Reshaping an antibody Fv against a FeoA domain protein

The starting design is an antibody Fv that lies across a strand face and an adjoining helix of its target, a FeoA domain protein from the Terrabacteria group.

Target: MPLSMVSEGSEVEVARITGKTETRKHLENLGFVQGAKVKVLSEVNGDLIVVVKGVRVAIGKDMANKIMI

Starting design: VH: QVQLLESGGKLVKPGGSLRLSCAASGFTFSNYEMIWIRQAPGKGLEWISYINNKGSKMIYADSLMGRFTISRDNAKNSLYLQMNSLRTEDTAVYYCARESAFPLTPGVYTYTIEHWGQGTLVTVSS VL: DIVMTQSPLSLPVTPGEPASISCRSSQSLSFGDGYTSLEWYLQKPGQSPQLLIYLASKRLSGVPDRFSGSGSGTDFTLKISRVEAEDAGVYYCMQSLRFPYTFGGGTKVEIK

Modelled complex:
Amino acid sequence: MPLSMVSEGSEVEVARITGKTETRKHLENLGFVQGAKVKVLSEVNGDLIVVVKGVRVAIGKDMANKIMI
Amino acid sequence: QVQLLESGGKLVKPGGSLRLSCAASGFTFSNYEMIWIRQAPGKGLEWISYINNKGSKMIYADSLMGRFTISRDNAKNSLYLQMNSLRTEDTAVYYCARESAFPLTPGVYTYTIEHWGQGTLVTVSS
Amino acid sequence: DIVMTQSPLSLPVTPGEPASISCRSSQSLSFGDGYTSLEWYLQKPGQSPQLLIYLASKRLSGVPDRFSGSGSGTDFTLKISRVEAEDAGVYYCMQSLRFPYTFGGGTKVEIK
């Protein structure tokens, strides 16, 4: 399922990244790689606030849909 | 026109308790993460606590040793800091602060502190 | 915790002269595609801090272009090309990469 469907407070593991090569590389550089743990801290208007590799970022719905868990 | 106004700072004795409030206006409060920061007289800035937009996740500086509790009431557009077991080293101006999102790439943002209140002075003294 | 170290502690400046403030972090503040989680704040006398620079080098809207931030990794600089009297106050760097956010010790800019 995509990361956009994960409830706040959950910790999940990345299975794969979908989408174009440029998008995949951006997400991988932020730490979204296969096996990476992602903690969902909050949701605001469909945007997820997450921690990946210790770094807190917000991921918009379209980008979160490309992160499969 | 983001506005943050702290209140409740006063003189208290060591071992006492005090609750600070921060009234927020000019933005949709329930969409924003909030932070408390303090500044001892003549000293630098110290981040002390974080709360997410829904009030379900809180993070504290280790230096507080579990003595403070951050909370929020989104219906009242208010942020709170409950301070217990106060010590002289807790004497500071306490700032309420709001995180803001800044774009990194399309659909990805980072957060940092953009807006600060004017502060409220807490004095802990015999 | 990431330790932030600023220098100098005090910086007396004649109006119209340039100023340069250094900040160093105990760990790299880089992430993603070369982003840097470093902020600069100014606290004018009797006021709360105000954000000047975010992502190490981006000026907040409304901040004069005489302020510029640079650096990456662990070494950062705030420059003021021509100091004005209103620039007096204490400048702080802060890292926002990880909680707890941590601040430098401050640099007091004084107008001579």

All structures and changes in binding here are predicted, not measured. H: and L: mark heavy- and light-chain residues, numbered sequentially along each chain; unprefixed residues are the target's.

CDR-H3 pairs its backbone with Ala58 and Gly60, setting H:Val108 against Leu30 and Ile59, and H:Tyr111 over Ile49, Arg56 and Ala58. Arg56 forms salt bridges with H:Glu33 and H:Glu99. CDR-H2 covers Glu8, Leu41 and Ser42, while the light chain reaches Val55 and the helix carrying His26, Asn29 and Leu30.

1. The first candidate puts leucine in place of both L:Phe31 and L:Gly32, and tyrosine in place of L:Phe99. Next to the starting design, it is predicted to bind far worse. L:Leu31 keeps Val55 but loses Leu30, and H:Val108 leaves Ile59. New packing of L:Leu32 on the helix and a hydrogen bond from L:Tyr99 to Arg56 apparently cannot compensate.

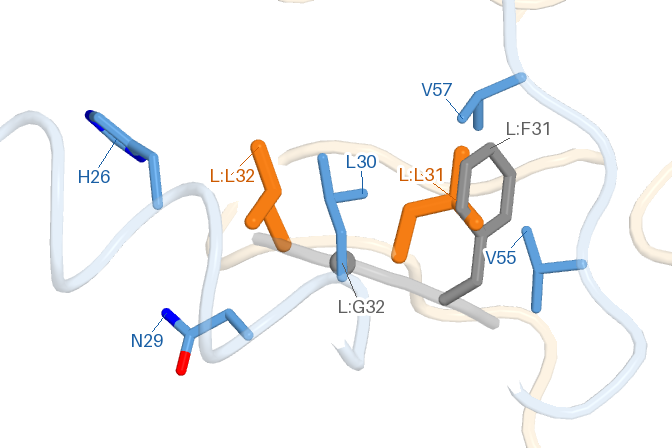
Leucines in place of L:Phe31 and L:Gly32 near Leu30 and Val55, with old side chains gray, new ones orange and target residues blue. Only one of the repeated predictions is pictured each time, with dashes for its possible hydrogen bonds; only those that persist from model to model count as bonds in the text.

2. With alanine in place of H:Val108 and leucine in place of H:Tyr109, the computed affinity is much lower. Alanine hardly reaches Leu30 or Ile59, and leucine keeps the backbone bond to Ala58 without packing against it. Backbone pairing probably needs nonpolar support around it.

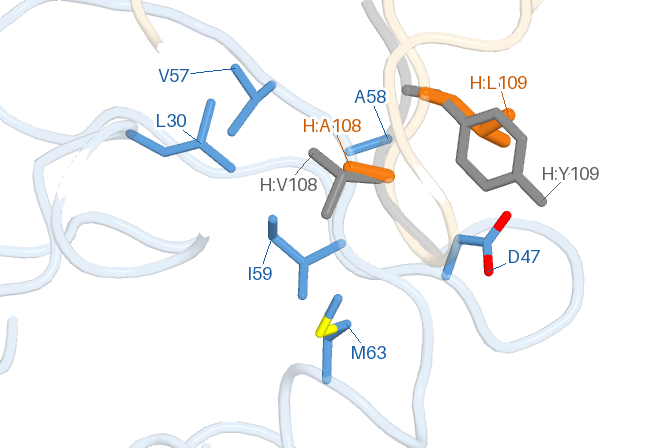
Alanine in place of H:Val108 and leucine in place of H:Tyr109, near Leu30, Ala58 and Ile59.

3. Tryptophan in place of H:Tyr111, methionine in place of L:Phe31 and glutamine in place of L:Asp33 are together predicted to be highly detrimental. Tryptophan loses Arg56, methionine only grazes Leu30 and Val55, and glutamine gives up the hydrogen bond to Asn29. Any of these could be responsible.

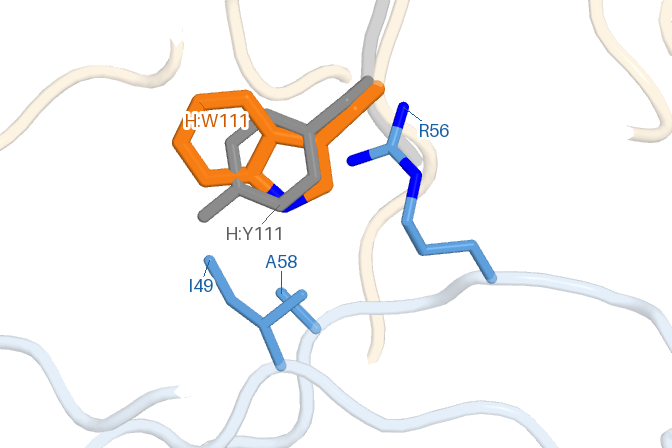
Tryptophan in place of H:Tyr111, beside Ile49, Arg56 and Ala58.

4. This candidate has arginine in place of H:Lys57, histidine in place of L:Phe31 and valine in place of L:Phe99. Against the best design so far, still the original, modelled binding is far worse. Arginine leaves a positive charge beside Lys39, and valine loses the packing on Arg56. Histidine retains Leu30 and Val55, though a polar ring may suit them less well.

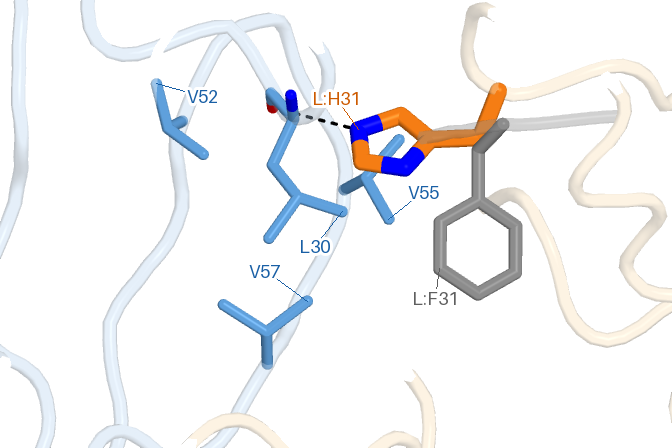
Histidine in place of L:Phe31, near Leu30 and Val55.

5. After introducing phenylalanine in place of H:Val108 and alanine in place of L:Asp33, predicted affinity falls sharply. The ring adds Leu27 and Met63 to the valine's partners, but alanine cannot hydrogen-bond to His26 or Asn29. Either those bonds outweigh the extra packing, or the ring is an uncomfortable fit.

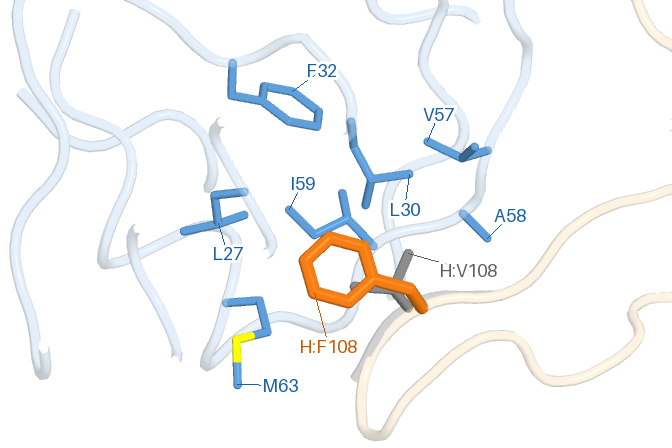
Phenylalanine in place of H:Val108, among Leu27, Leu30, Ile59 and Met63.

6. Histidine in place of H:Gly107, phenylalanine in place of H:Tyr109 and glutamate in place of L:Asp33 are likely, as a set, to hurt binding. The contacts do not explain it: the old ones survive, and histidine adds a hydrogen bond to Asp62 and packing on Met63. Losing glycine's backbone freedom could be a hidden cost.

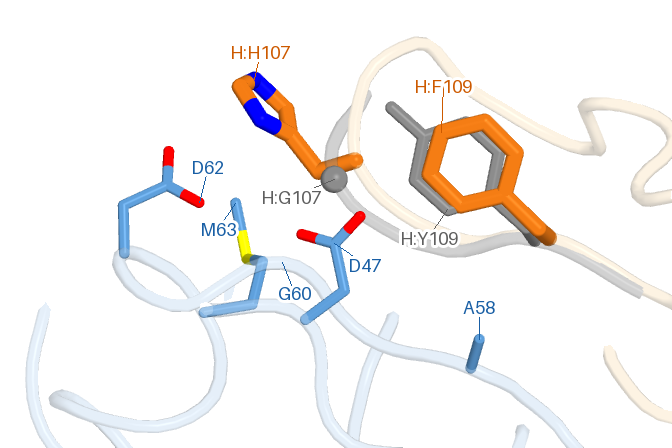
Histidine in place of H:Gly107 and phenylalanine in place of H:Tyr109, near Ala58, Gly60, Asp62 and Met63.

7. Next come glutamine in place of both H:Glu33 and H:Lys57, and threonine in place of H:Ser56. The candidate is predicted to bind better, and becomes the best design so far. H:Gln57 still rests on Leu41 without a like charge facing Lys39, a plausible source of the gain. H:Gln33 surrenders a salt bridge to Arg56, which thus seems dispensable, and threonine, like serine, only brushes Glu8.

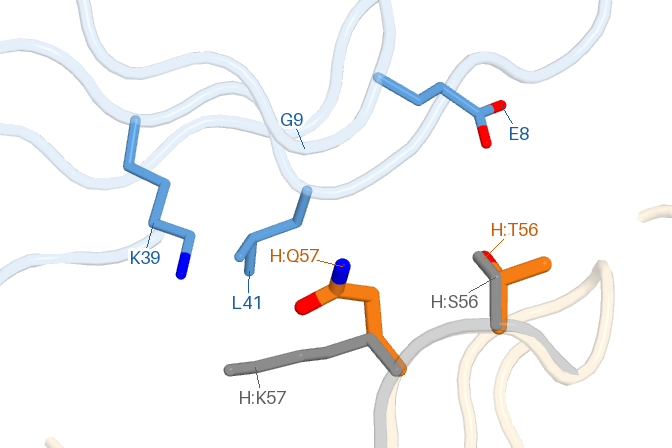
Glutamine in place of H:Lys57 and threonine in place of H:Ser56, near Glu8, Lys39 and Leu41.

8. With isoleucine in place of H:Leu104 and leucine in place of H:Tyr111, the computed affinity is higher, and both mutations are carried forward. H:Leu111 covers Ile49, Arg56 and Ala58 as tyrosine did, and H:Val108 gains Val57. A compact aliphatic side chain may let the loop settle better, although the isoleucine, which scarcely meets the target, could contribute indirectly.

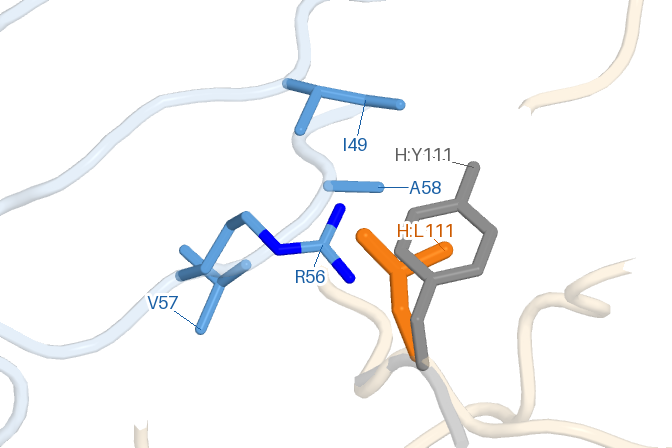
Leucine in place of H:Tyr111, beside Ile49, Arg56 and Ala58.

9. Threonine in place of H:Asn52 with serine in place of H:Gln57 is predicted to be roughly neutral, and is not kept. Asparagine's hydrogen bonds to Ser42 and the Leu41 backbone disappear, as does glutamine's packing on Leu41. H:Gln33 picks up Ser42, perhaps offsetting the loss.

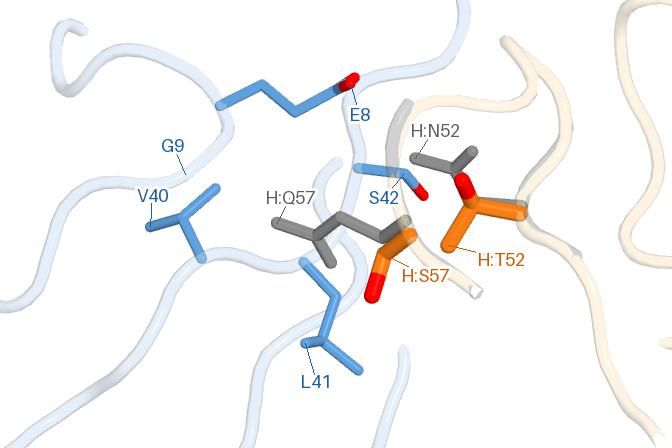
Threonine in place of H:Asn52 and serine in place of H:Gln57, near Leu41 and Ser42.

10. Here we have lysine in place of H:Leu111 and asparagine in place of L:Asp33. Next to the best design so far, this candidate binds far worse in the model. Lysine keeps Ile49 and Ala58, but brings positive charge to a largely nonpolar patch beside Arg56, which is probably costly. Asparagine loses the hydrogen bonds to His26 and Asn29.

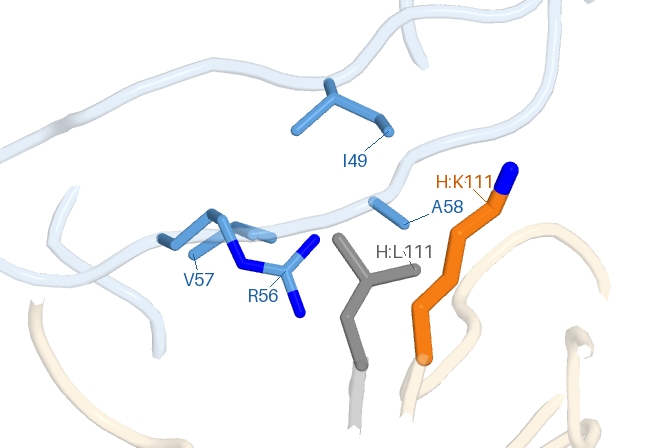
Lysine in place of H:Leu111, beside Ile49, Arg56 and Ala58.

11. With glutamate in place of H:Leu111 and leucine in place of L:Phe31, predicted affinity is much lower. Glutamate forms no salt bridge with Arg56, bonding to it only through backbone, and its packing shrinks to Ile49. L:Leu31 holds Leu30 but drops Val55, again failing to span both as phenylalanine does.

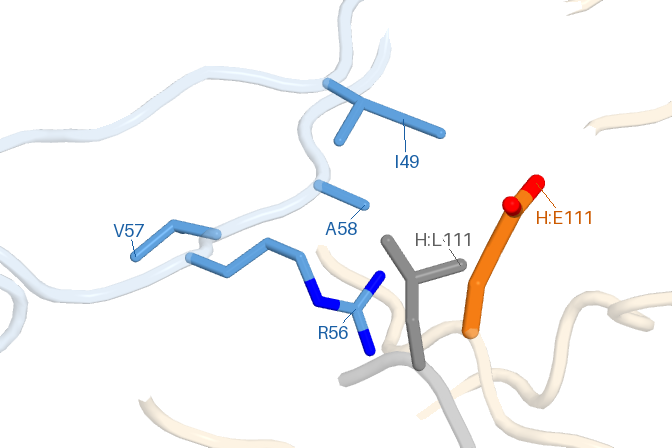
Glutamate in place of H:Leu111, beside Ile49, Arg56 and Ala58.

12. Tyrosine in place of L:Asp33, phenylalanine in place of L:Leu97 and serine in place of L:Arg98 are expected to leave binding about the same, and are not adopted. Tyrosine trades aspartate's hydrogen bonds for a backbone bond to Asn29, phenylalanine keeps Val55, and serine lets go of Gly54. L:Tyr35 now packs against Leu30, so the aspartate seems replaceable when other contacts fill in.

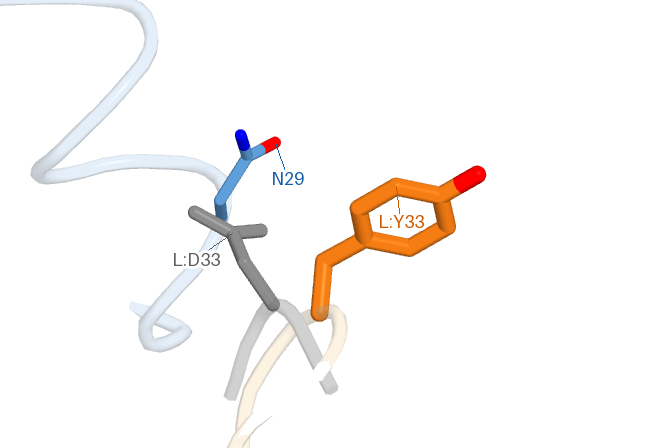
Tyrosine in place of L:Asp33 at Asn29, with the old binder laid onto the new pose.

13. This candidate carries phenylalanine in place of both H:Leu111 and L:Tyr101. It is predicted to bind far worse than the best design so far. H:Phe111 keeps leucine's partners, though H:Val108 loses Val57. L:Phe101 lacks the hydroxyl that bonded to Arg56, a reasonable suspect but not an isolated one.

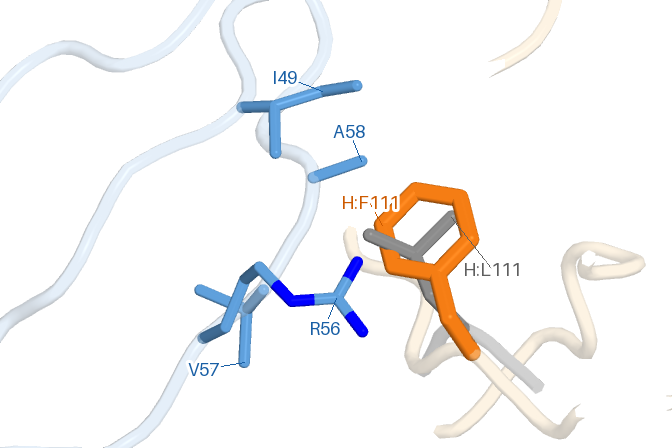
Phenylalanine in place of H:Leu111, beside Ile49, Arg56 and Ala58.

14. After adding aspartate in place of H:Asn31 and phenylalanine in place of H:Pro106, modelled affinity is about the same, so neither stays. Aspartate keeps Val44 and gains a hydrogen bond to Asn45, perhaps worth little where water competes. Phenylalanine, like proline, merely skims Met63.

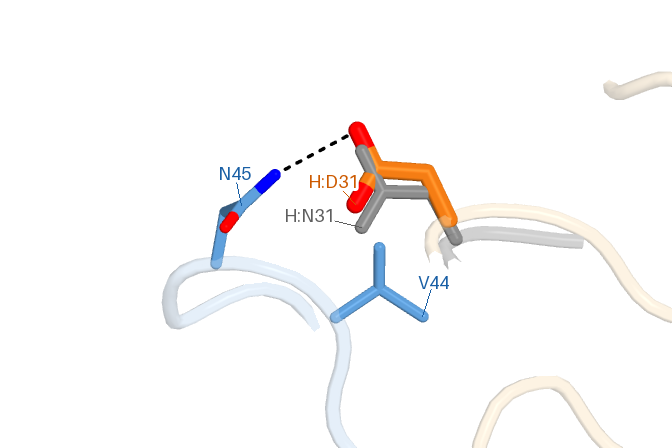
Aspartate in place of H:Asn31, near Val44 and Asn45.

15. Threonine in place of H:Asn53, methionine in place of H:Leu111 and histidine in place of L:Gly32 are together predicted to be very damaging. Threonine loses Val44 and the bond to the Glu43 backbone, and methionine loses Ala58. Histidine reaches Leu30, but neighbouring L:Asp33 releases His26. The cost may be spread across the interface.

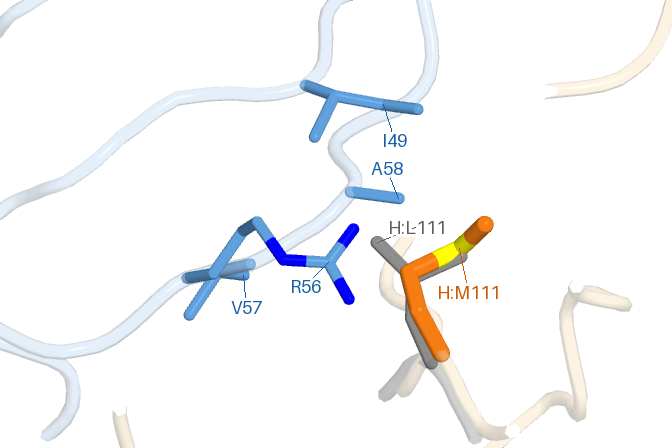
Methionine in place of H:Leu111, beside Ile49, Arg56 and Ala58.

16. This candidate pairs threonine in place of H:Asn52 with glycine in place of H:Thr105. It is predicted to bind better than the best design so far, and replaces it. Threonine exchanges asparagine's hydrogen bonds for packing on Leu41. Glycine hardly touches the target, but H:Pro106 now packs on His26 and bonds to it through its backbone, suggesting a loop freed to move closer. H:Thr52 had a different partner in candidate 9, so the credit cannot be divided.

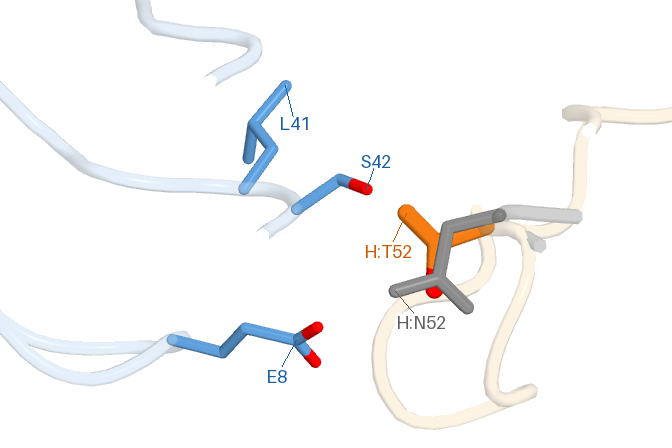
Threonine in place of H:Asn52, near Glu8, Leu41 and Ser42.

17. With leucine in place of L:Tyr35 and threonine in place of L:Leu97, the computed affinity is lower. Position 35 has no lasting target contact either way. Threonine swaps packing on Val55 for a backbone bond to Arg56, and H:Val108 loses Val57, so the new polar contacts seem a poor exchange for nonpolar cover.

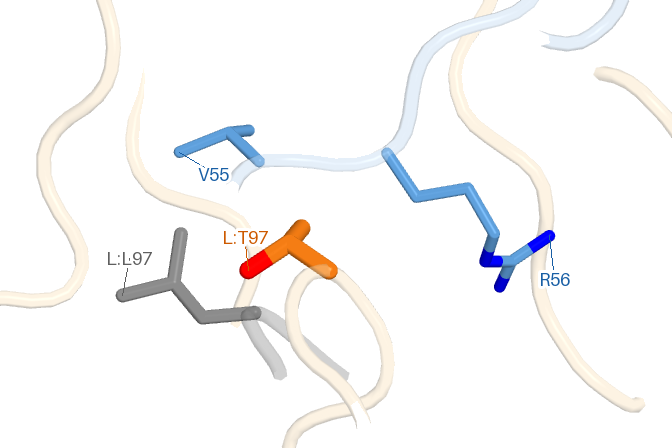
Threonine in place of L:Leu97, near Val55 and Arg56.

The best design overall is candidate 16, which includes the mutations of candidates 7 and 8. It is predicted to bind far better than the start, with a confidently modelled interface. Its changes are all in the heavy chain: H:Gln33, H:Thr52, H:Thr56, H:Gln57, H:Ile104, H:Gly105 and H:Leu111.

Final design: VH: QVQLLESGGKLVKPGGSLRLSCAASGFTFSNYQMIWIRQAPGKGLEWISYITNKGTQMIYADSLMGRFTISRDNAKNSLYLQMNSLRTEDTAVYYCARESAFPIGPGVYTLTIEHWGQGTLVTVSS VL: DIVMTQSPLSLPVTPGEPASISCRSSQSLSFGDGYTSLEWYLQKPGQSPQLLIYLASKRLSGVPDRFSGSGSGTDFTLKISRVEAEDAGVYYCMQSLRFPYTFGGGTKVEIK

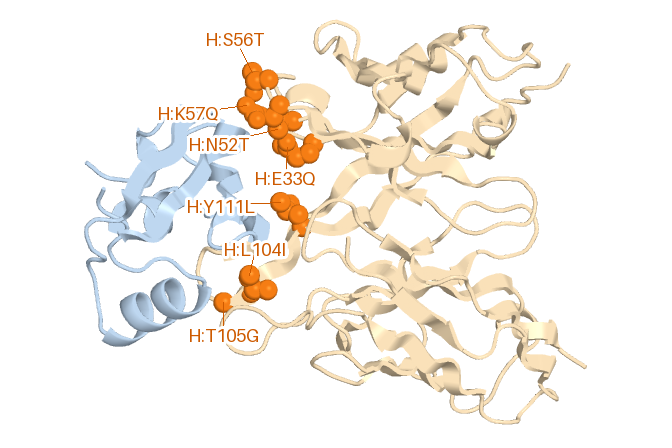
The final complex, with the target pale blue, the binder pale orange and side chains that differ from the start as orange spheres.

Since mutations always came in groups, advice on single positions is inference. The predictions favor backbone pairing of H:Gly107 and H:Tyr109 with Gly60 and Ala58, supported by well-fitted nonpolar side chains: H:Val108 on Leu30 and Val57, H:Leu111 over Ile49, Arg56 and Ala58, L:Phe31 spanning Leu30 and Val55, and a hydrophobic residue at L:97. Around Arg56 they favor keeping the charge of H:Glu99, the hydroxyl of L:Tyr101 and the ring of L:Phe99. Leu41 suits neutral neighbours at H:52 and H:57, while the helix suits glycine at H:105 and a hydrogen-bonding partner such as L:Asp33. The models argue against positive charge beside Lys39, charged, aromatic or long flexible side chains at H:111, replacing L:Phe31, and assuming that added contacts mean tighter binding.